The starting design is a 123-residue nanobody, modelled against a largely helical face of PatD, the heterocyst frequency control protein of cyanobacteria. The target sequence may represent just one domain of that protein.

Target: MLPLSYRERYQVFLETLKQLQEHLHTDFNPKQLKAIFSQLQAQFQEEIMSLTGEELTGETRSRWQSSQTEVHRMMRLLQNDMMFLQTSRSSQTSQQRLTTVRDRVGKLIDFADAFTKE

Starting nanobody: QVKLEESGGGSVQAGGSLRLSCAASGHIYMILQMGWFRQVPGKEREGVARIFTGRGYTWYADSVRDRFTISQDNAKNTVYLQMNSLKLEDTAIYYCTLRAVLDDDDGEVYRVWGQGTQVTVSS

The two are predicted to dock like this:
């Protein structure tokens, strides 16, 4: 359904999301998390936001556009979550932000994974 | 400062093979991605192959898929490009590139380019 070029771009995005997820669950290292997230943001800007949908038609285009809008919104929310996570000073606040970040990353994985599967 | 040292370029007959190497050196905290781009004079630089060092995911341009293989040696901060079944259209300058976070940096990711190595495929 989606062109191969679209699916490959979402696959790259998905791999970085999975890397971020792994680091969020196993070894929390703020510098490493920031680095992985910075790559995710660059991939989003360079590879995902550049997709126009011009070659998509009908219901496929509409569904893709709606999902892309959600991916944009979730990326902005994740950026805020990551920033707050890095500035938290209490373990309770850090755990609350970490839970939110983990959920956000999981939802983004679901979106990206769906786009890699025709 | 980070430096990329490319090697392995040269001339080969069509159908032949070459192996490119690229070693990164300098004050690197973490490498996130390494890869190869190529450029034919008068054309835009195009991506050839990339490897994402965390999970080892590889990406290839359609024109080289199944003929080229990218691999890495994380202990040496080195990436390799095995180029098989070379064609005339593979003639180009091949540039190694990486994305990394440097030592004493606040997690900002930088892209670094090598100087390029010539690959020439003749009939």
């Amino acid at each position: 359904m989606l062109p191969l070029s679209y699916r490959e771009r979402y696959q790259v995005f998905l791999e970085t999301l999975k890397q971020l997820q792994e680091h969020l669950h196993t070894d929390f290292n703020p510098k490493q998390l920031k680095a992985i997230f910075s790559q995710l943001q660059a991939q989003f800007q360079e590879e995902i936001m550049s997709l126009t949908g011009e070659e998509l038609t009908g219901e496929t285009r509409s569904r893709w556009q709606s999902s892309q809008t959600e991916v944009h919104r979730m990326m902005r929310l994740l950026q805020n979550d990551m920033m707050f996570l890095q500035t938290s000073r209490s373990s309770q606040t850090s755990q609350q932000r970490l839970t939110t970040v983990r959920d956000r990353v999981g939802k983004l994985i679901d979106f990206a994974d769906a786009f890699t599967k025709e | 400062q980070v430096k990329l040292e490319e090697s392995g370029g040269g001339s080969v007959q069509a159908g032949g093979s070459l192996r490119l190497s690229c070693a990164a050196s300098g004050h690197i905290y973490m490498i996130l991605q390494m890869g190869w781009f190529r450029q034919v004079p008068g054309k835009e630089r195009e991506g050839v192959a990339r490897i994402f060092t965390g999970r080892g995911y590889t990406w290839y341009a359609d024109s080289v898929r199944d003929r080229f293989t990218i691999s890495q040696d994380n202990a040496k901060n080195t990436v390799y490009l095995q180029m098989n079944s070379l064609k005339l259209e593979d003639t180009a300058i091949y540039y190694c590139t990486l994305r990394a976070v440097l030592d004493d940096d606040d997690g900002e990711v930088y892209r670094v380019w090598g100087q390029g190595t010539q690959v020439t495929v003749s009939s």

Residues are numbered sequentially along each chain, without an antibody numbering scheme. All structures and binding outcomes here are computed, and none has been measured.

In CDR1, the binder's Y29, M30 and L32 lie along the target's K31, Q32, A35, I36 and Q39. In CDR2, F52 and Y57 rest against the target's V12, while R50 pairs with the target's E47 and R55 with its E15 and E22. CDR3 reaches the target's K31, K34, A35, S38 and E46, and framework residue R65 pairs with the target's E8. Each variant is made from the best design so far and compared with it.

The first edit, R55S in CDR2, gives a large predicted loss. The binder's R55 forms salt bridges with the target's E15 and E22 and packs against K18 and Q19, despite sharing the charge of K18. Serine has neither that charge nor that reach, which may be why the variant has no reliable pose.

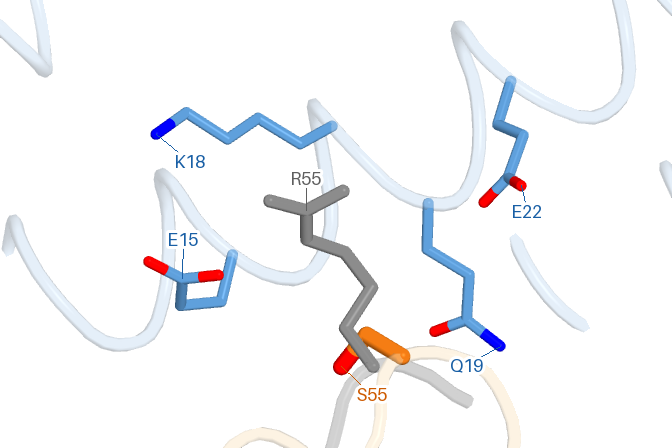
R55S beside the target's E15, K18, Q19 and E22, with the old side chain in gray, the new one in orange and target residues in blue. Dashes in these pictures mark polar contacts in a single prediction; the text follows the consensus of the predictions, so the two can differ.

Y29F, in CDR1, leaves predicted binding about the same. Phenylalanine lies against the target's K31 and Q32 just as tyrosine does, so the hydroxyl appears to add little in this pose. The design keeps Y29.

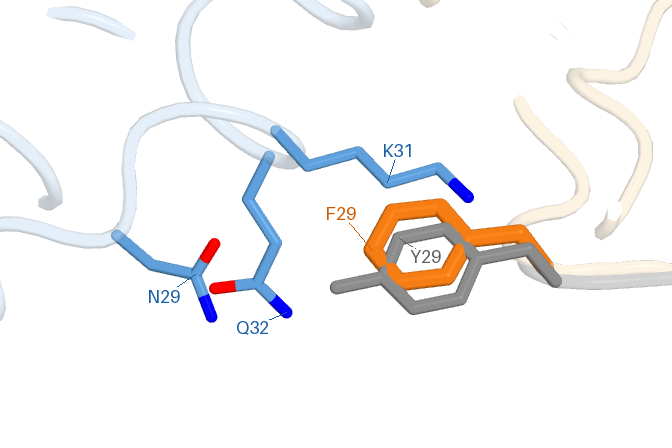
Y29F with the target's N29, K31 and Q32.

With R55N, the nanobody is predicted to bind far worse. Asparagine can form hydrogen bonds, but it is short and neutral, and the variant cannot be placed with confidence. Polarity alone seems a poor substitute for arginine's pairing with the target's E15 and E22.

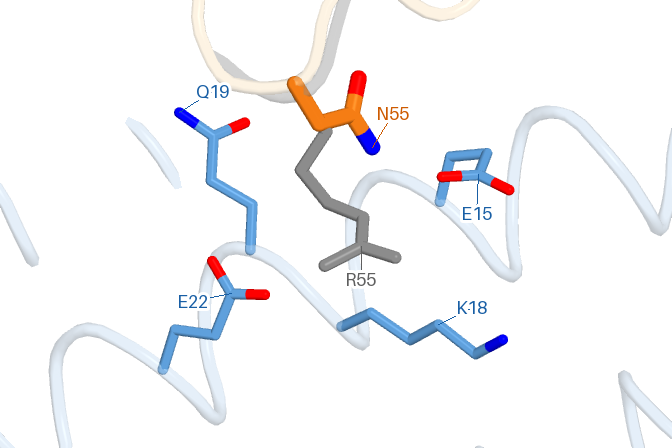
R55N laid onto the earlier design's pose, near the target's E15, K18, Q19 and E22.

L32W in CDR1 also brings a large predicted loss. The binder's leucine sits against the target's A35, I36 and Q39, a fairly nonpolar stretch of helix. Tryptophan's double ring may be too bulky there, although without a dependable pose for the variant, crowding is only an inference.

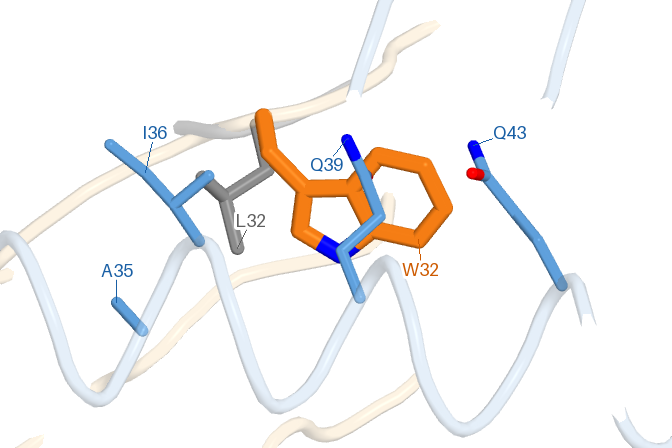
L32W laid onto the earlier design's pose, near the target's A35, I36, Q39 and Q43.

The CDR2 edit F52W is predicted to bind worse. Phenylalanine makes a hydrophobic contact with the target's V12. Tryptophan remains aromatic but is wider and carries a polar NH, and its variant has an uncertain pose, perhaps because the larger ring fits less well.

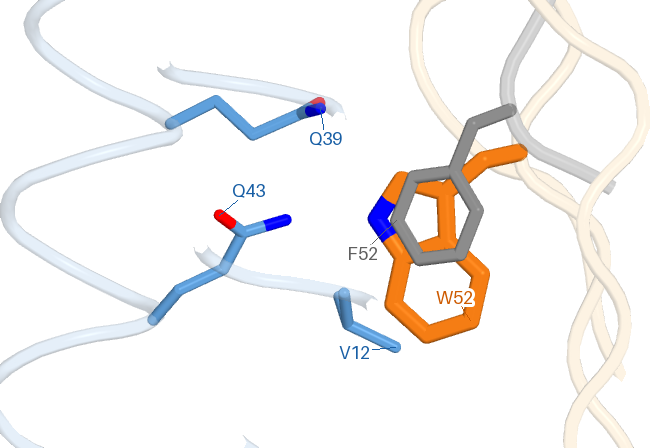
F52W with the target's V12, Q39 and Q43.

At the same position, F52R produces a large predicted loss. A flexible, charged side chain replaces the ring against the target's V12, and no convincing pose emerges. The greater loss than with tryptophan suggests that nonpolar character matters here as well as size.

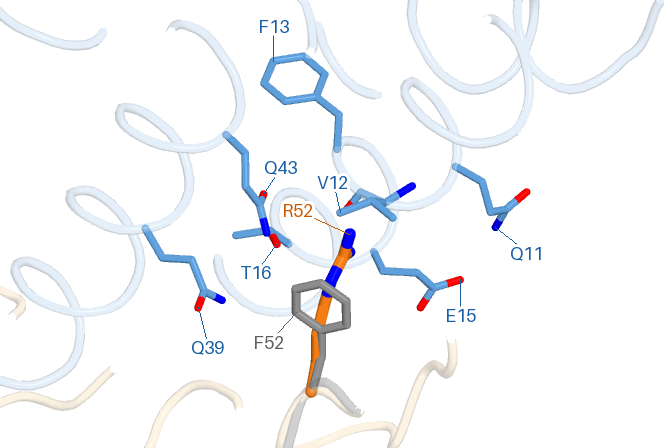
F52R laid onto the earlier design's pose, among the target's Q11, V12, F13, E15, T16, Q39 and Q43.

R55F is predicted to bind far worse. A phenyl ring offers packing surface but cannot form arginine's salt bridges with the target's E15 and E22, and the modelled complex becomes unreliable. The starting nanobody is still the best design so far.

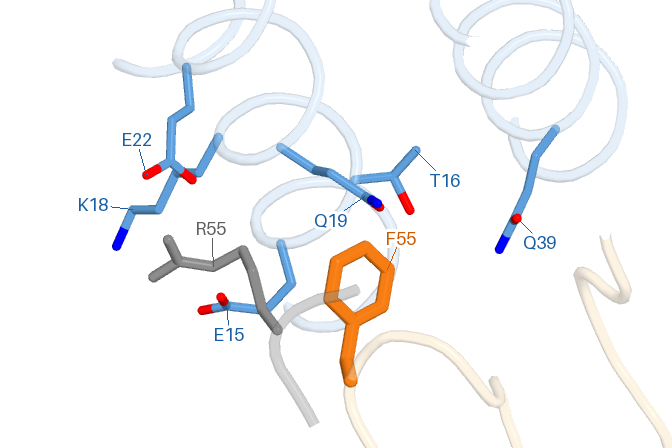
R55F with the target's E15, T16, K18, Q19, E22 and Q39.

G107M, in CDR3, gives a large predicted gain. Glycine only grazes the target's K31, K34, A35 and S38, whereas methionine packs against K31 and K34. Lysine has a long hydrocarbon stem beneath its charged tip, and a flexible nonpolar side chain can plausibly settle along it.

Contacts change elsewhere too. The binder's R50, F52 and W59 gain packing against the target's V12, E15 and E8, respectively, while Y29 loses K31 and Q32, and M30 loses I36. The benefit may therefore extend beyond the methionine's own contacts. G107M is carried forward.

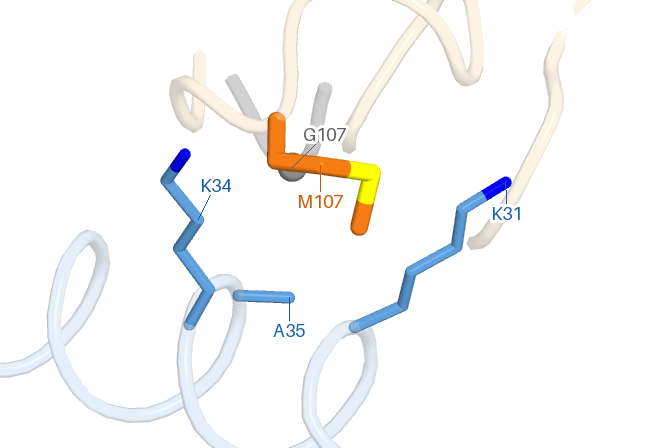
G107M with the target's K31, K34 and A35.

Next door, E108Q makes no appreciable difference to predicted binding. The binder's glutamate forms a hydrogen bond with the target's S38, which glutamine only brushes. Neither that bond nor the negative charge seems to count for much, and E108 stays.

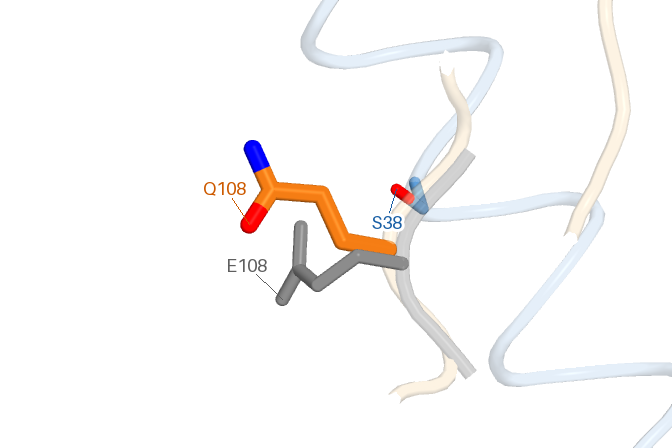
E108Q with the target's S38.

R55W, made with M107 in place, results in a large predicted loss. In this background, the binder's R55 forms a salt bridge with the target's E15 and packs against Q19 and E22. Tryptophan leaves the pose unresolved, suggesting that a broad aromatic surface cannot stand in for the charge.

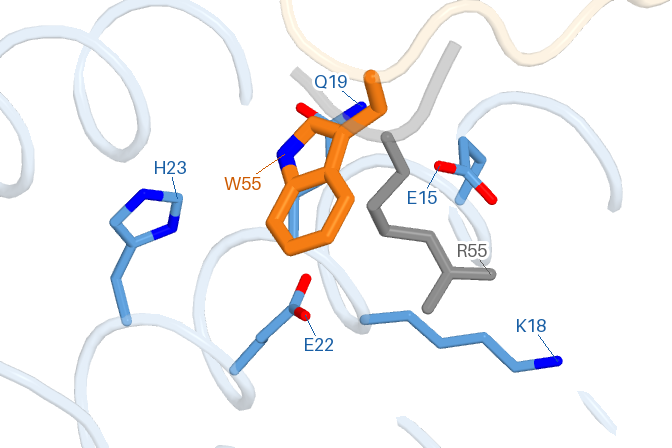
R55W laid onto the earlier design's pose, near the target's E15, K18, Q19, E22 and H23.

The R55L variant is likewise predicted to bind far worse. Leucine resembles the nonpolar stem of arginine but offers nothing to the carboxylate of the target's E15. The variant has no trustworthy placement.

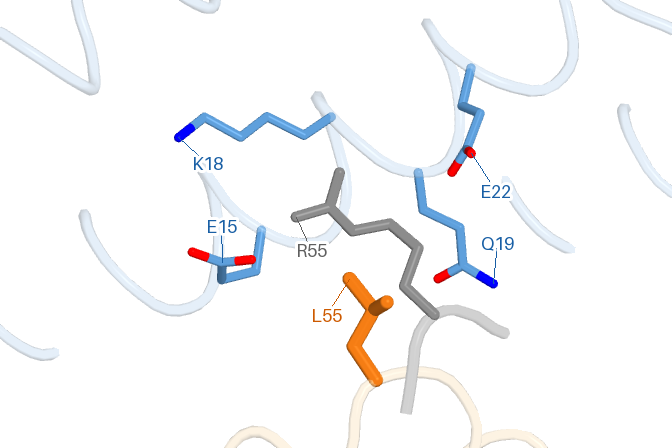
R55L with the target's E15, K18, Q19 and E22.

A large predicted loss follows from D104G in CDR3. In the best design so far, the binder's aspartate forms a salt bridge with the target's K31. Glycine removes the charge and gives the loop more backbone freedom, and either effect could explain why the variant lacks a well-defined pose.

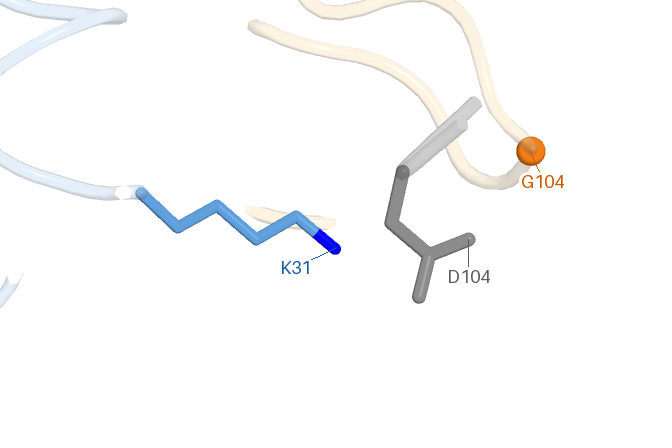
D104G with the target's K31.

R55I is predicted to bind far worse. Isoleucine is short, branched and uncharged, so it cannot reproduce the salt bridge with the target's E15. As with leucine, the binding arrangement is left in doubt.

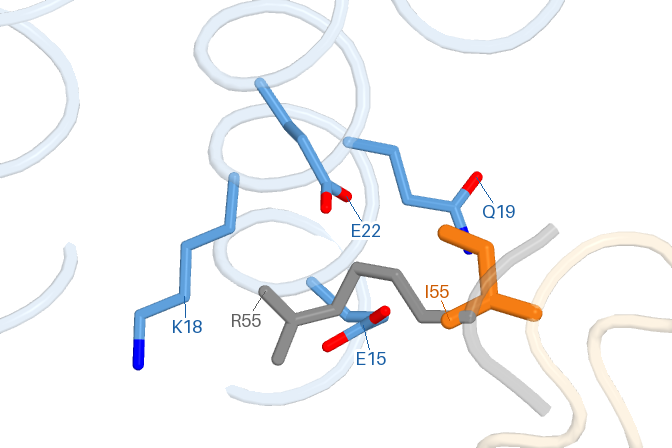
R55I laid onto the earlier design's pose, near the target's E15, K18, Q19 and E22.

R55S, now tested alongside M107, again gives a large predicted loss. Serine cannot match arginine's reach to the target's E15, Q19 and E22, and no reliable pose results. The improvement in CDR3 apparently does not make up for losing this CDR2 side chain, so the G107M design stands.

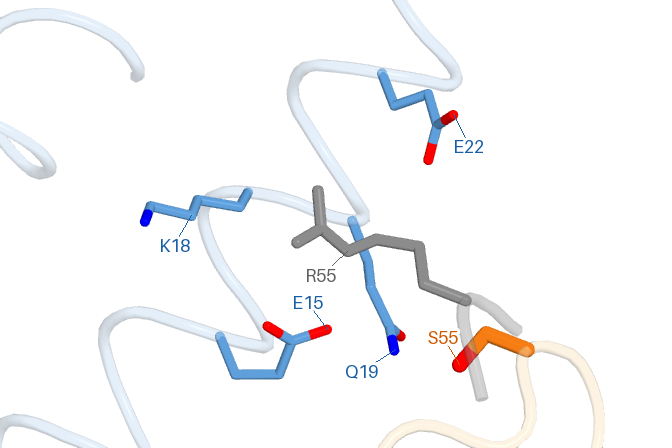
R55S in the M107 background, laid onto the earlier design's pose near the target's E15, K18, Q19 and E22.

G54Y, in CDR2, yields a predicted gain. Glycine makes only glancing contact with the target's Q19. Tyrosine packs against Q19, E22 and H23 and forms a hydrogen bond with E22, so its combination of ring and hydroxyl seems well suited to this polar surface.

The binder's R55 meanwhile loses its salt bridge with E15 and its packing against Q19 and E22, so that bridge alone may not explain the preference for arginine. Elsewhere, the binder's E44 pairs with the target's R9, R99 packs against A42, and D106 gains a backbone hydrogen bond to K34. G54Y joins G107M in the best design so far.

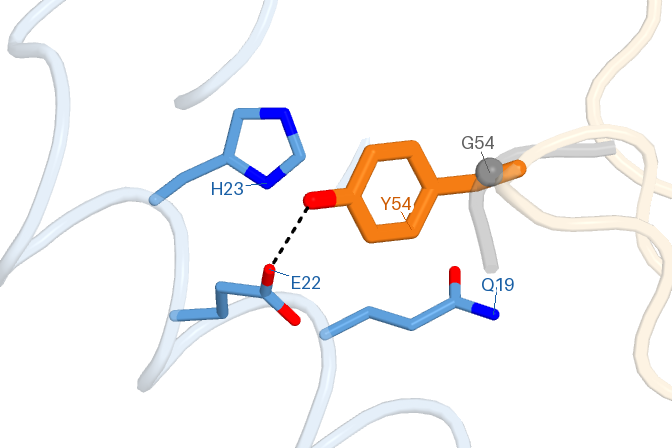
G54Y with the target's Q19, E22 and H23.

With L32F, the nanobody is predicted to bind better. Phenylalanine touches the same target residues as leucine, A35, I36 and Q39, but the pose shifts. The binder's Y29 now packs against the target's K31 and A35, and M30 against Q32. The binder's Q33 gives up hydrogen bonds to the target's Q39 and Q43, and the E44 salt bridge with R9 disappears.

A single flat ring may fill this space better than leucine without being as bulky as tryptophan, though tryptophan was tested in a different background. L32F is kept.

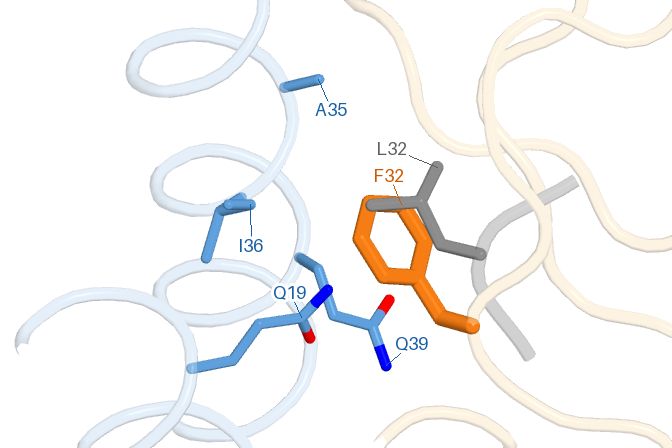
L32F with the target's Q19, A35, I36 and Q39.

Y54E causes a large predicted loss. In the current pose, the binder's tyrosine packs against the target's K18, Q19 and E22, with hydrogen bonds to E22 and the backbone of K18. Glutamate instead packs against and hydrogen-bonds with Q19 and H23. The binder's R55 regains contact with Q19 and E22, and R99 bonds to Q39, while W59 loses its hydrogen bond to the target's E8.

The new polar contacts do not compensate, probably because the ring is gone and a negative charge now sits near the target's E22. Y54 remains.

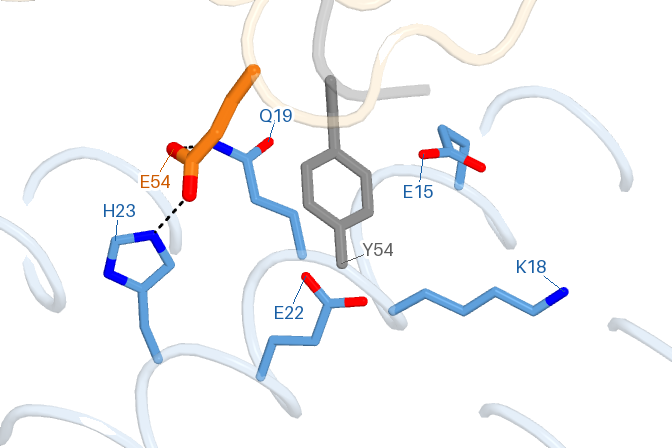
Y54E with the target's E15, K18, Q19, E22 and H23.

The Y29L variant is predicted to bind far worse. Tyrosine lies against the target's K31 and A35, whereas leucine holds no lasting contact with the target. The binder's M30 also comes away from Q32 and I36, and Y54 loses its bond to the K18 backbone. New CDR3 contacts with the target's K34, S38 and A42 do not offset this. Since phenylalanine was tolerated in the starting design, the aromatic ring is probably what matters here, and Y29 is retained.

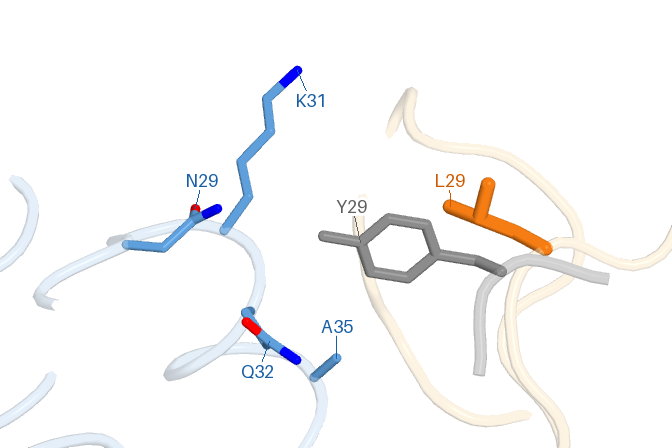
Y29L with the target's N29, K31, Q32 and A35.

The best design overall combines L32F, G54Y and G107M. It is predicted to bind far better than the starting nanobody, and its interface is modelled with confidence.

Final nanobody: QVKLEESGGGSVQAGGSLRLSCAASGHIYMIFQMGWFRQVPGKEREGVARIFTYRGYTWYADSVRDRFTISQDNAKNTVYLQMNSLKLEDTAIYYCTLRAVLDDDDMEVYRVWGQGTQVTVSS

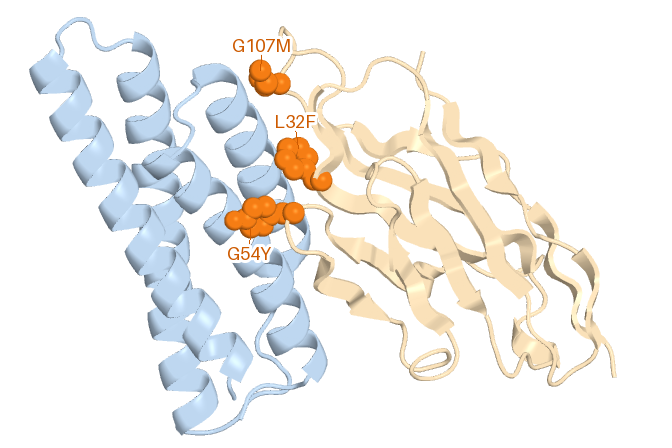
The whole final complex, with the target in pale blue, the binder in pale orange and the side chains that differ from the start as orange spheres.

Along the target's helix from K31 to Q39, the predictions favor close packing: an aromatic ring at binder position 29, phenylalanine at 32 against A35, I36 and Q39, and methionine at 107 along the K31 and K34 stems. They also favor keeping the binder's D104 opposite the target's K31. At the target's V12 to E22 stretch, they favor phenylalanine at binder position 52, tyrosine at 54 for both packing and hydrogen bonding, and arginine at 55, which pairs with E15 again in the final model. The salt bridges from the binder's R50, R65 and R99 to the target's E47, E8 and E46 are present at both start and finish, but no edit tests their contribution.

The predictions argue against tryptophan at binder positions 32 and 52, arginine at 52, glutamate at 54, leucine at 29, glycine at 104, and every neutral replacement tried for R55. Overall, they favor keeping complementary charges in place while adding well-fitting side chains where the loops only skim the target.